# Editing a nanobody against a bacterial tetraphosphatase

The starting design is a 122-residue nanobody that sits against a largely helical surface of the symmetrical bis(5'-nucleosyl)-tetraphosphatase from a Tissierellia bacterium.

Target sequence: MKITDYINDENLQTLKNDIGEKRCSHSLNVMEECKKLANNYGIEEEKAIIAGLYHDCGKFIQRSNAYEFIEQYNLVIKEEFLKNYQLLHPALGYYVGKIKYNIKDEEIINAIYYHTTLRPDPTLLDKIVYIADAIEPSRDYEGVEDLRKLAYIDLDSAVLLSLENTIIDIIKKKKYLGLDSIISRNHLLEKISR

Starting nanobody: DVQLVESGGGSVQAGGSLRLSCAASGRTYNLRTMAWFRQAPGKEREFVVAIILSYGRTSYADSVKGRFTISVDNAKDTVYLQMNSLKPEDTAVYYCAAALATIEPEETYLYWGLGTQVTVSS

Structure prediction before any mutation:
Amino acid sequence: MKITDYINDENLQTLKNDIGEKRCSHSLNVMEECKKLANNYGIEEEKAIIAGLYHDCGKFIQRSNAYEFIEQYNLVIKEEFLKNYQLLHPALGYYVGKIKYNIKDEEIINAIYYHTTLRPDPTLLDKIVYIADAIEPSRDYEGVEDLRKLAYIDLDSAVLLSLENTIIDIIKKKKYLGLDSIISRNHLLEKISR
Amino acid sequence: DVQLVESGGGSVQAGGSLRLSCAASGRTYNLRTMAWFRQAPGKEREFVVAIILSYGRTSYADSVKGRFTISVDNAKDTVYLQMNSLKPEDTAVYYCAAALATIEPEETYLYWGLGTQVTVSS
């Protein structure tokens, strides 16, 4: 796997055009955090870097472009995701990553697909991308420093904490709560607490 | 922010019993583990007991097994340490601690109480 096939000026410009300058800057921050976490937990740096950089590649700055992409490639998307854009972009990122960025590694593409809600029995890469998204340096929400410390000490506990905080926040904001978040949280709770 | 307040310390004759309490307040829903540590004069702080707040799994130091029992009232965010068959070597300041993780290294405990004195006389 050659990193320059994925991280080059052409691809970065395409990403900026698709998701906008601010989200591209966030994606670069997530990439760097994924690199640090990969080193800390002993997984392949290149996979973490690519998954981190492209984790939001399906989050088109113009939402109409997301639906145009779905139509153009005749994608079959769950109704739950179509109704809830925050659940759509990770699933769409799976296809954008494969089609626009030629990402063939299934571990990477699945980490993108599951980066918002995770899944039962998540891979180490899944957890790294998920938590990097929550703790990258531009994040300034209450409790982020405790989460940053925990992420480098006990990844499973950090992921559980972040899933729970996200679920609580969604309920407080009276927004749709994706079923996969609940399943992922309960699976991890049992793994580390029983 | 989580605050921990210990109570129930005091003096007792060897063979006696004491019950310590630790009340947690603040953002307690994030806590995974609560524990007791103790520090005797001139010694390093040592682990006594921990409880994982989900499902109640406990871990005890060998020196207190069978004599000390930890329990939790999650509705009150309070843990209790029942100390029976007390010995002079149990004399220490007892500290309540709380962590966001289920692992036990002392460095994972982010929140600490000020401690409560336990004195066991011969």

All structures and binding effects here are computed predictions, and experiments might show otherwise. Numbering runs sequentially along each chain, without an antibody scheme.

In the nanobody's CDR1 loop, Y29, N30 and R32 rest against target I168, L161 and L160, respectively, and R32 forms a salt bridge with target E164. CDR2 brings I52, Y55 and R57 to the target's C-terminal end, around L189 to R194. CDR3 reaches target D146, L150, D154 and I192. Each round is compared with the working design, the best one found up to that point.

## Round 1: R57W and T102I

What happens with tryptophan at CDR2 position 57 and isoleucine at CDR3 position 102?

The variant is predicted to bind far more weakly, so the starting design stays. R57 and T102 hydrogen-bond to the target backbone at R194 and I192, respectively. Hydrophobic replacements may forfeit those bonds, but the variant cannot be placed reliably, so its contacts are unknown.

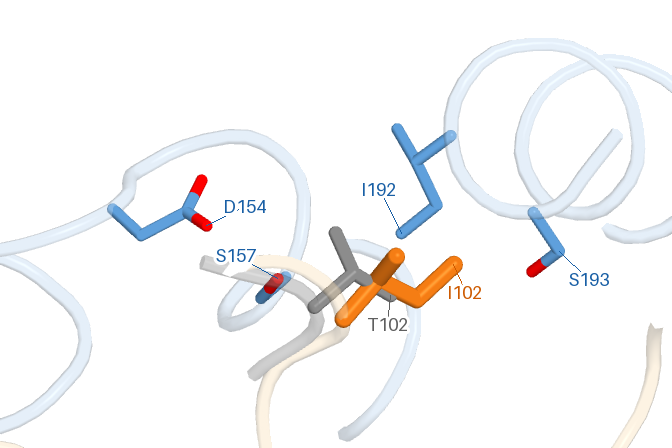
T102I laid onto the earlier pose, with the old side chain gray, the new one orange and target D154, S157, I192 and S193 blue. Only one of the repeated predictions is pictured each time, with dashes for its possible hydrogen bonds; the discussion ignores those that don't recur across predictions.

## Round 2: R32P and L110I

How does proline in CDR1 fare alongside a leucine-to-isoleucine swap in CDR3?

The calculation strongly disfavors the pair, and it is dropped. R32 pairs with target E164 and L110 touches target D146, whereas the variant has no dependable binding position. Proline removes the charge and restricts the backbone, making it a plausible cause, though L110I may contribute.

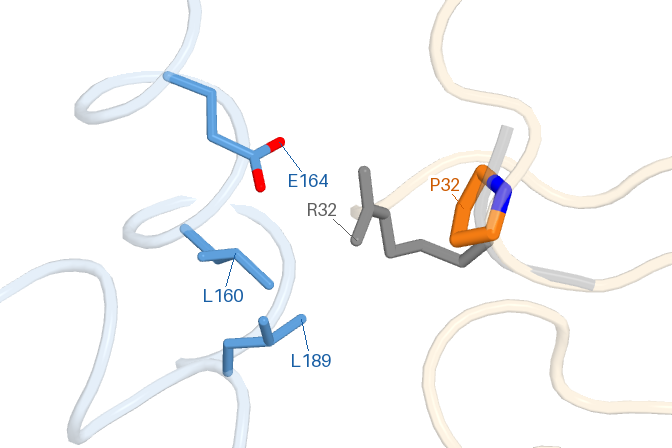
R32P laid onto the earlier pose, with target L160, E164 and L189.

## Round 3: I52V and L100Y

What comes of shortening CDR2 residue 52 and making CDR3 residue 100 aromatic?

The predicted effect is positive, and both edits enter the working design. V52 keeps the contact I52 has with target S193. Where L100 meets only target L150, Y100 also reaches D146 and L161. The broader ring probably covers this partly hydrophobic surface better, although neither edit is tested alone.

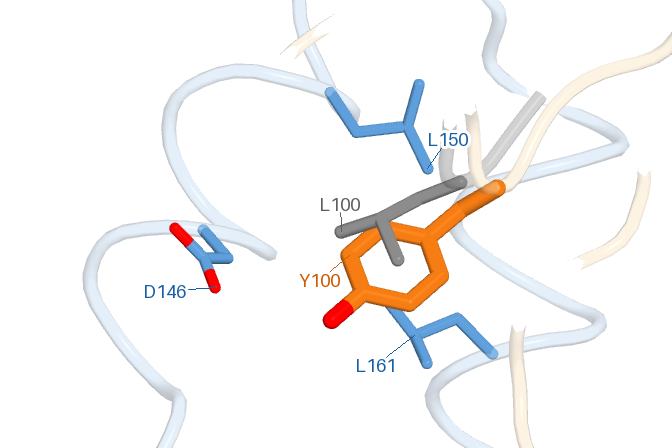
L100Y beside target D146, L150 and L161.

## Round 4: R27H and Y100M

What if methionine replaces that tyrosine, with histidine at CDR1 position 27?

This is expected to hurt, so R27 and Y100 remain. Either residue at 27 only grazes target E142. M100 still meets target D146 and L161 but loses L150, and binder N30 loses a hydrogen bond to target E164. A flexible chain may fill this space less well than a flat ring.

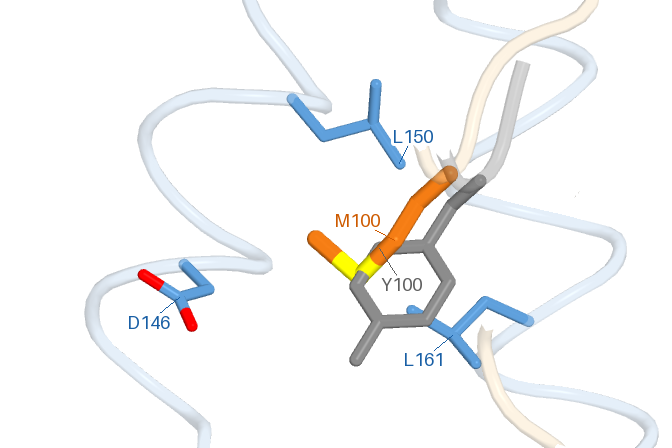
Y100M with target D146, L150 and L161.

## Round 5: R32L and T102I

How does the interface respond to hydrophobic residues at CDR1 position 32 and CDR3 position 102?

The combination is predicted to be highly deleterious and is set aside. No trustworthy arrangement of the complex emerges. Leucine might preserve the contact R32 makes with target L160, but cannot replace its salt bridge to E164. Isoleucine may also crowd the spot where T102 lies against target I192.

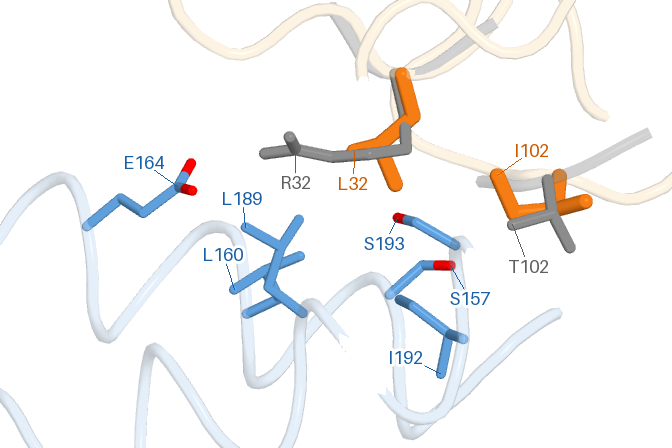
R32L and T102I among target S157, L160, E164, L189, I192 and S193.

## Round 6: A101F

What does a phenyl ring do at CDR3 position 101?

Its predicted effect is strongly negative, and A101 stays. The alanine sits against target D154, while the phenylalanine variant cannot be positioned with confidence. A likely reading is that there is little room here, and that an acidic neighbor is a poor match for a bulky nonpolar group.

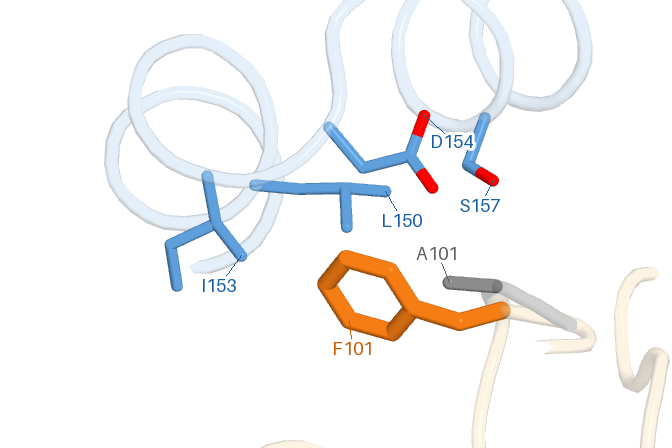
A101F near target L150, I153, D154 and S157.

## Round 7: R32L and Y55N

What follows when leucine at 32 is paired with asparagine at CDR2 position 55?

Binding is predicted to be much weaker, and neither edit is kept. In the working design, Y55 lies across target L189, E190, S193 and R194 and hydrogen-bonds to E190. The variant's placement is uncertain, but removing both this ring and the charge of R32 plausibly loosens CDR1 and CDR2 together.

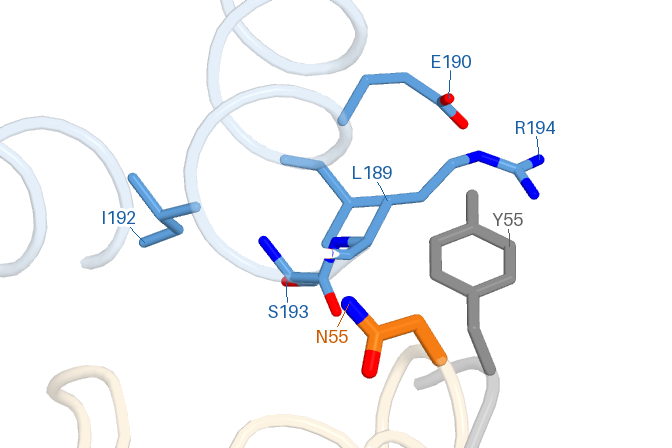
Y55N laid onto the earlier pose, with target L189, E190, I192, S193 and R194.

## Round 8: R32N and Y55Q

How do polar amides fare at those same positions?

They are heavily disfavored by the calculation, leaving the working design unchanged. Again there is no reliable complex to inspect. Amides can form hydrogen bonds, but N32 offers target E164 no positive charge, and Q55 has no ring to lay over the target's C-terminal end. Polarity alone seems insufficient for this pair.

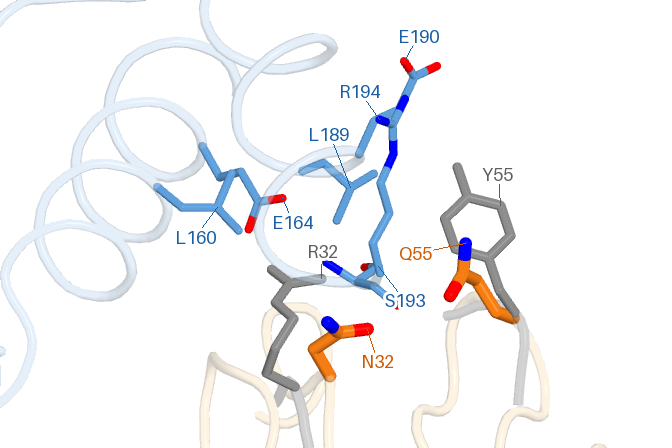
Y55Q and R32N with target L160, E164, L189, E190, S193 and R194.

## Round 9: L110F

What does a phenyl ring do at CDR3 position 110?

The variant is predicted to bind more tightly and becomes the working design. L110 touches only target D146, while F110 extends to K149 and L150, a turn along the helix. The ring probably gains by covering the leucine and the hydrocarbon stem of the lysine.

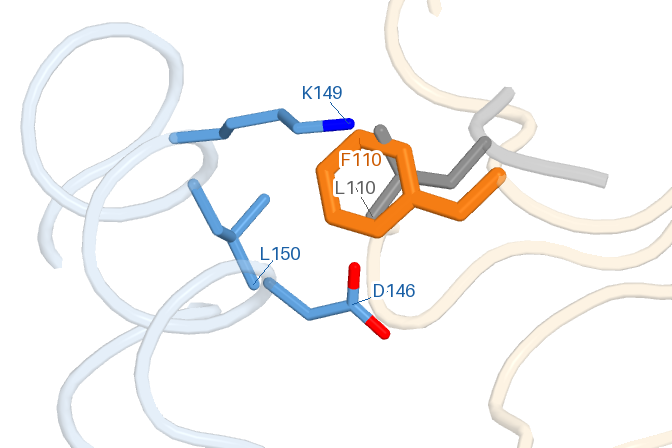
L110F beside target D146, K149 and L150.

## Round 10: Y55R

What happens when CDR2 position 55 takes a positive charge?

The edit is predicted to be deleterious, so Y55 stays. R55 forms a salt bridge with target E190 and still touches S193, but gives up the tyrosine's contacts with L189 and R194. Binder V52 also loses target S193. The new charge pair apparently does not repay the lost surface contact.

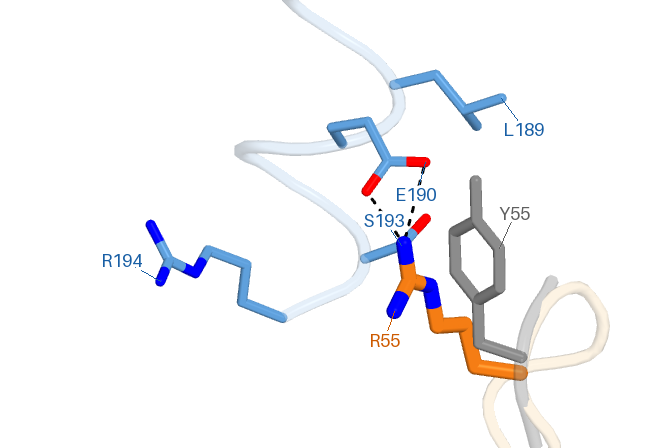
Y55R with target L189, E190, S193 and R194.

## Round 11: S54L and I103R

What comes of leucine at CDR2 position 54 and arginine at CDR3 position 103?

The pair is expected to help, and both are carried forward. S54 only brushes target L189 and S193, whereas L54 settles against them. I103 has no lasting contact in the working design, but R103 forms a salt bridge with target D154 and hydrogen-bonds to the backbone of I153.

Elsewhere, binder R32 gains target L189 and I192, and binder A101 gains target D154, while binder Y55 and Y100 lose target L189 and D146, respectively. Each edit suits its neighbors chemically, so the credit cannot be divided.

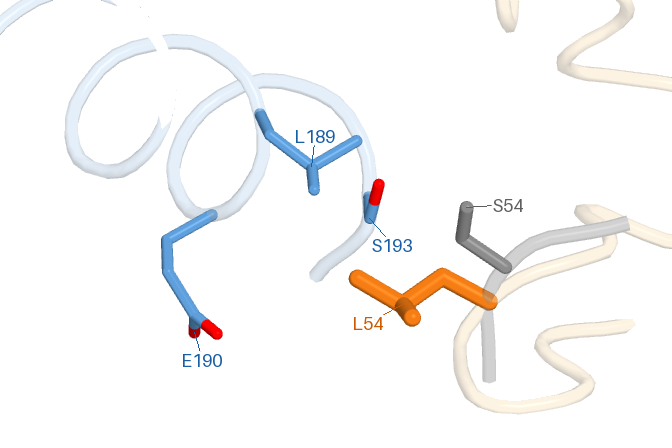
S54L near target L189, E190 and S193.

## Round 12: L54Y and Y111G

What if CDR2 gains a tyrosine while CDR3 trades one for glycine?

The predicted effect is sharply negative, and both edits are discarded. Y54 touches target L189 and S193, just as leucine does. G111 loses the tyrosine's hydrogen bond to target D146, and binder F110 also leaves that aspartate. Binder R32 loses target L189 and I192. Glycine may loosen CDR3, though the larger Y54 could also disturb the fit.

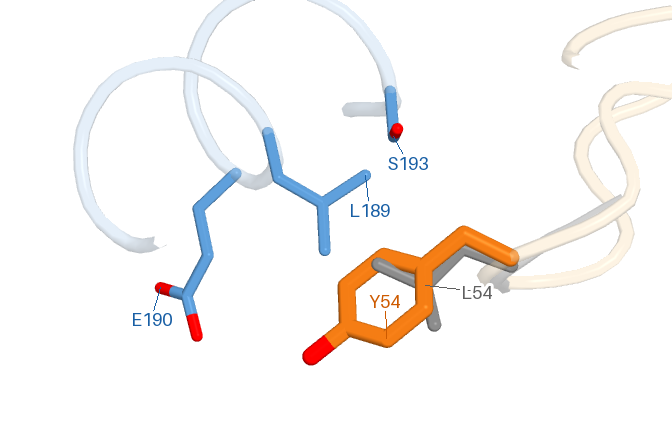
L54Y beside target L189, E190 and S193.

## Round 13: Y55H and F110G

How do histidine at 55 and glycine at 110 compare with the current rings?

They are expected to hurt greatly and are not adopted. The variant finds no convincing position on the target. Glycine removes the ring covering target D146, K149 and L150, and histidine may be too short to reproduce the hydrogen bond from Y55 to target E190.

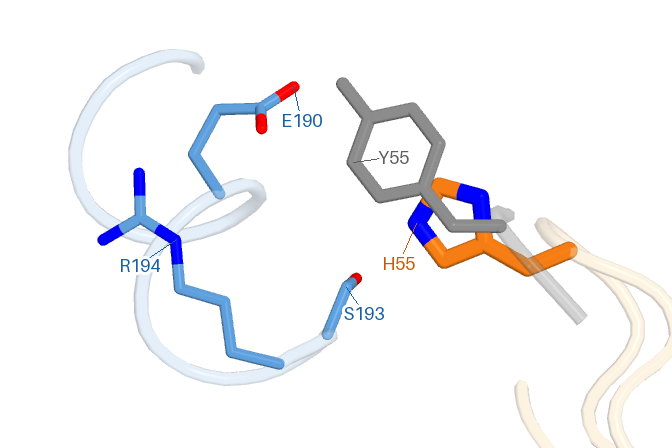
Y55H with target E190, S193 and R194.

## Round 14: N30S and R103Q

What follows from serine at CDR1 position 30 and glutamine at CDR3 position 103?

The variant is predicted to bind more weakly, so the working design stands. S30 keeps the hydrogen bond to target E164 but loses the asparagine's contact with L161. Q103 makes no persistent contact, giving up the arginine's links to target I153 and D154. Either loss could explain the result.

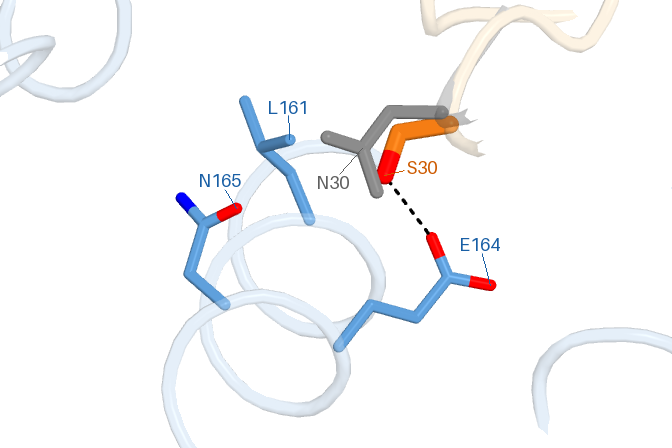
N30S near target L161, E164 and N165.

## Round 15: Y55A

What happens when residue 55 alone is trimmed to alanine?

The calculation strongly disfavors it, and Y55 is retained. A55 loses the tyrosine's hold on target E190, S193 and R194. Binder V52 also parts from target S193, and binder R32 from target L189 and I192. Gains elsewhere, including a salt bridge from binder R27 to target E142, do not compensate. The ring appears to help seat its neighbors too.

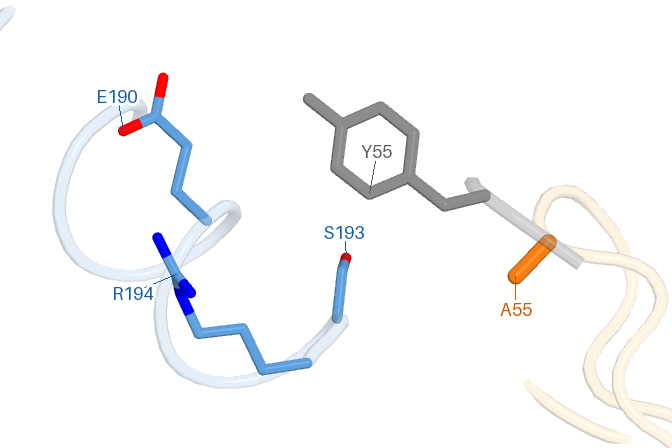
Y55A with target E190, S193 and R194.

## Round 16: T102S

Does a single methyl group matter at CDR3 position 102?

Removing it has a negative predicted effect, so T102 stays. Serine preserves the hydrogen bond to the backbone of target I192 but no longer nestles against that residue. Binder R32 and E107 also lose target L160 and I153, respectively. Threonine seems to suit the site by offering polar and nonpolar contact together.

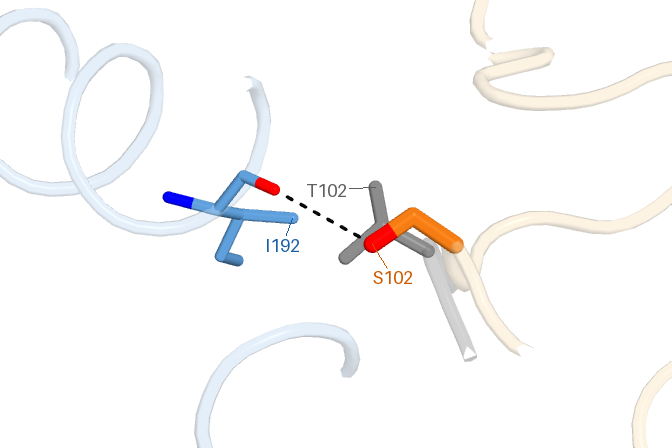
T102S beside target I192.

## Round 17: N30S and Y55N

How do smaller polar residues at 30 and 55 work together?

They are predicted to be very deleterious and are left out. S30 again keeps target E164 and loses L161. N55 hydrogen-bonds to the backbone of target S193 but gives up E190 and R194, and binder V52 and R57 lose contacts nearby. New contacts from binder Y29 and F110 apparently cannot offset a looser CDR2.

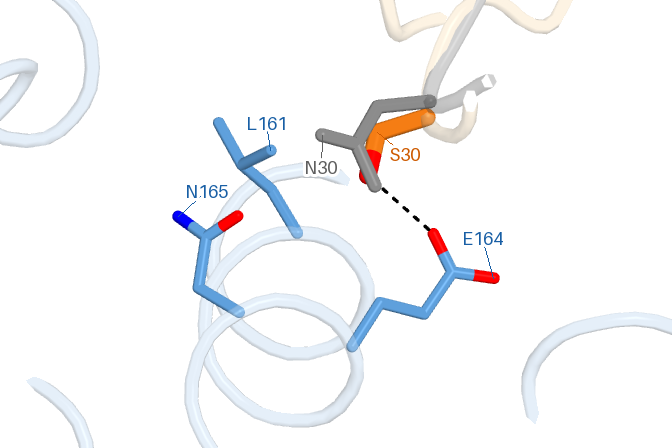
N30S with target L161, E164 and N165.

## Round 18: N30R and R57K

What if CDR1 position 30 takes arginine and CDR2 position 57 takes lysine?

Predicted binding is far weaker, and the working design is kept. R30 touches target L161 and E164, but its hydrogen bond goes to N165 instead of E164. K57 retains the backbone bond to target R194, yet loses the one to I192 and the close fit against R194. Lysine may be unable to bridge backbone sites as arginine's forked tip can, though these modest changes do not fully explain so large a drop.

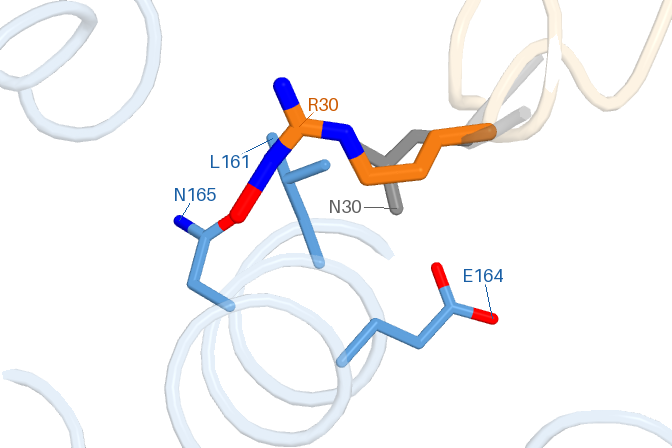
N30R beside target L161, E164 and N165.

## The design with I52V, S54L, L100Y, I103R and L110F

The best design overall comes from round 11 and includes the edits of rounds 3 and 9. It is predicted to bind far more tightly than the start, with a confidently modelled interface.

Final nanobody: DVQLVESGGGSVQAGGSLRLSCAASGRTYNLRTMAWFRQAPGKEREFVVAIVLLYGRTSYADSVKGRFTISVDNAKDTVYLQMNSLKPEDTAVYYCAAAYATREPEETYFYWGLGTQVTVSS

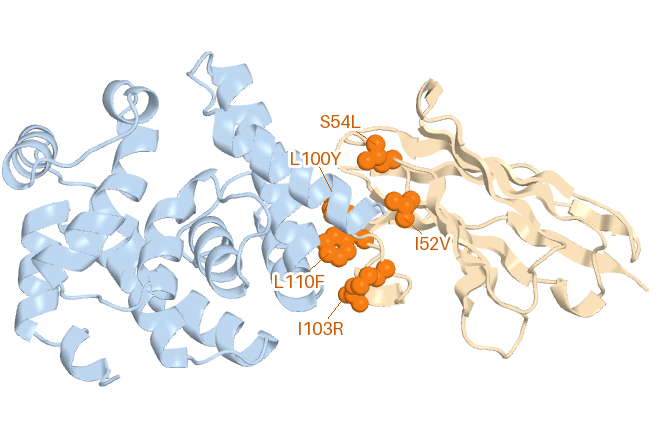
The whole final complex, with the target pale blue, the binder pale orange and side chains that differ from the start as orange spheres.

What does this target want from a binder?

The predictions favor broad side chains on its helices: binder Y100 over target L150 and L161, F110 over K149 and L150, and L54 against L189, with V52 beside S193. Single edits support phenylalanine at binder position 110, tyrosine at 55 for its ring and hydrogen bond, and threonine at 102 for its methyl group.

They also favor matching the target's acids, with binder R32 and N30 facing target E164, R103 facing D154, and Y111 facing D146, while binder R57 holds the target's C-terminal backbone. These preferences, like those at 52, 54 and 100, come from paired edits and are less certain individually.

The calculations argue against bulk at binder position 101, glycine in place of the rings at 110 or 111, and neutral replacements for R32 or R103. They also disfavor giving up a close fit merely to keep or add a polar bond, as T102S and Y55R do.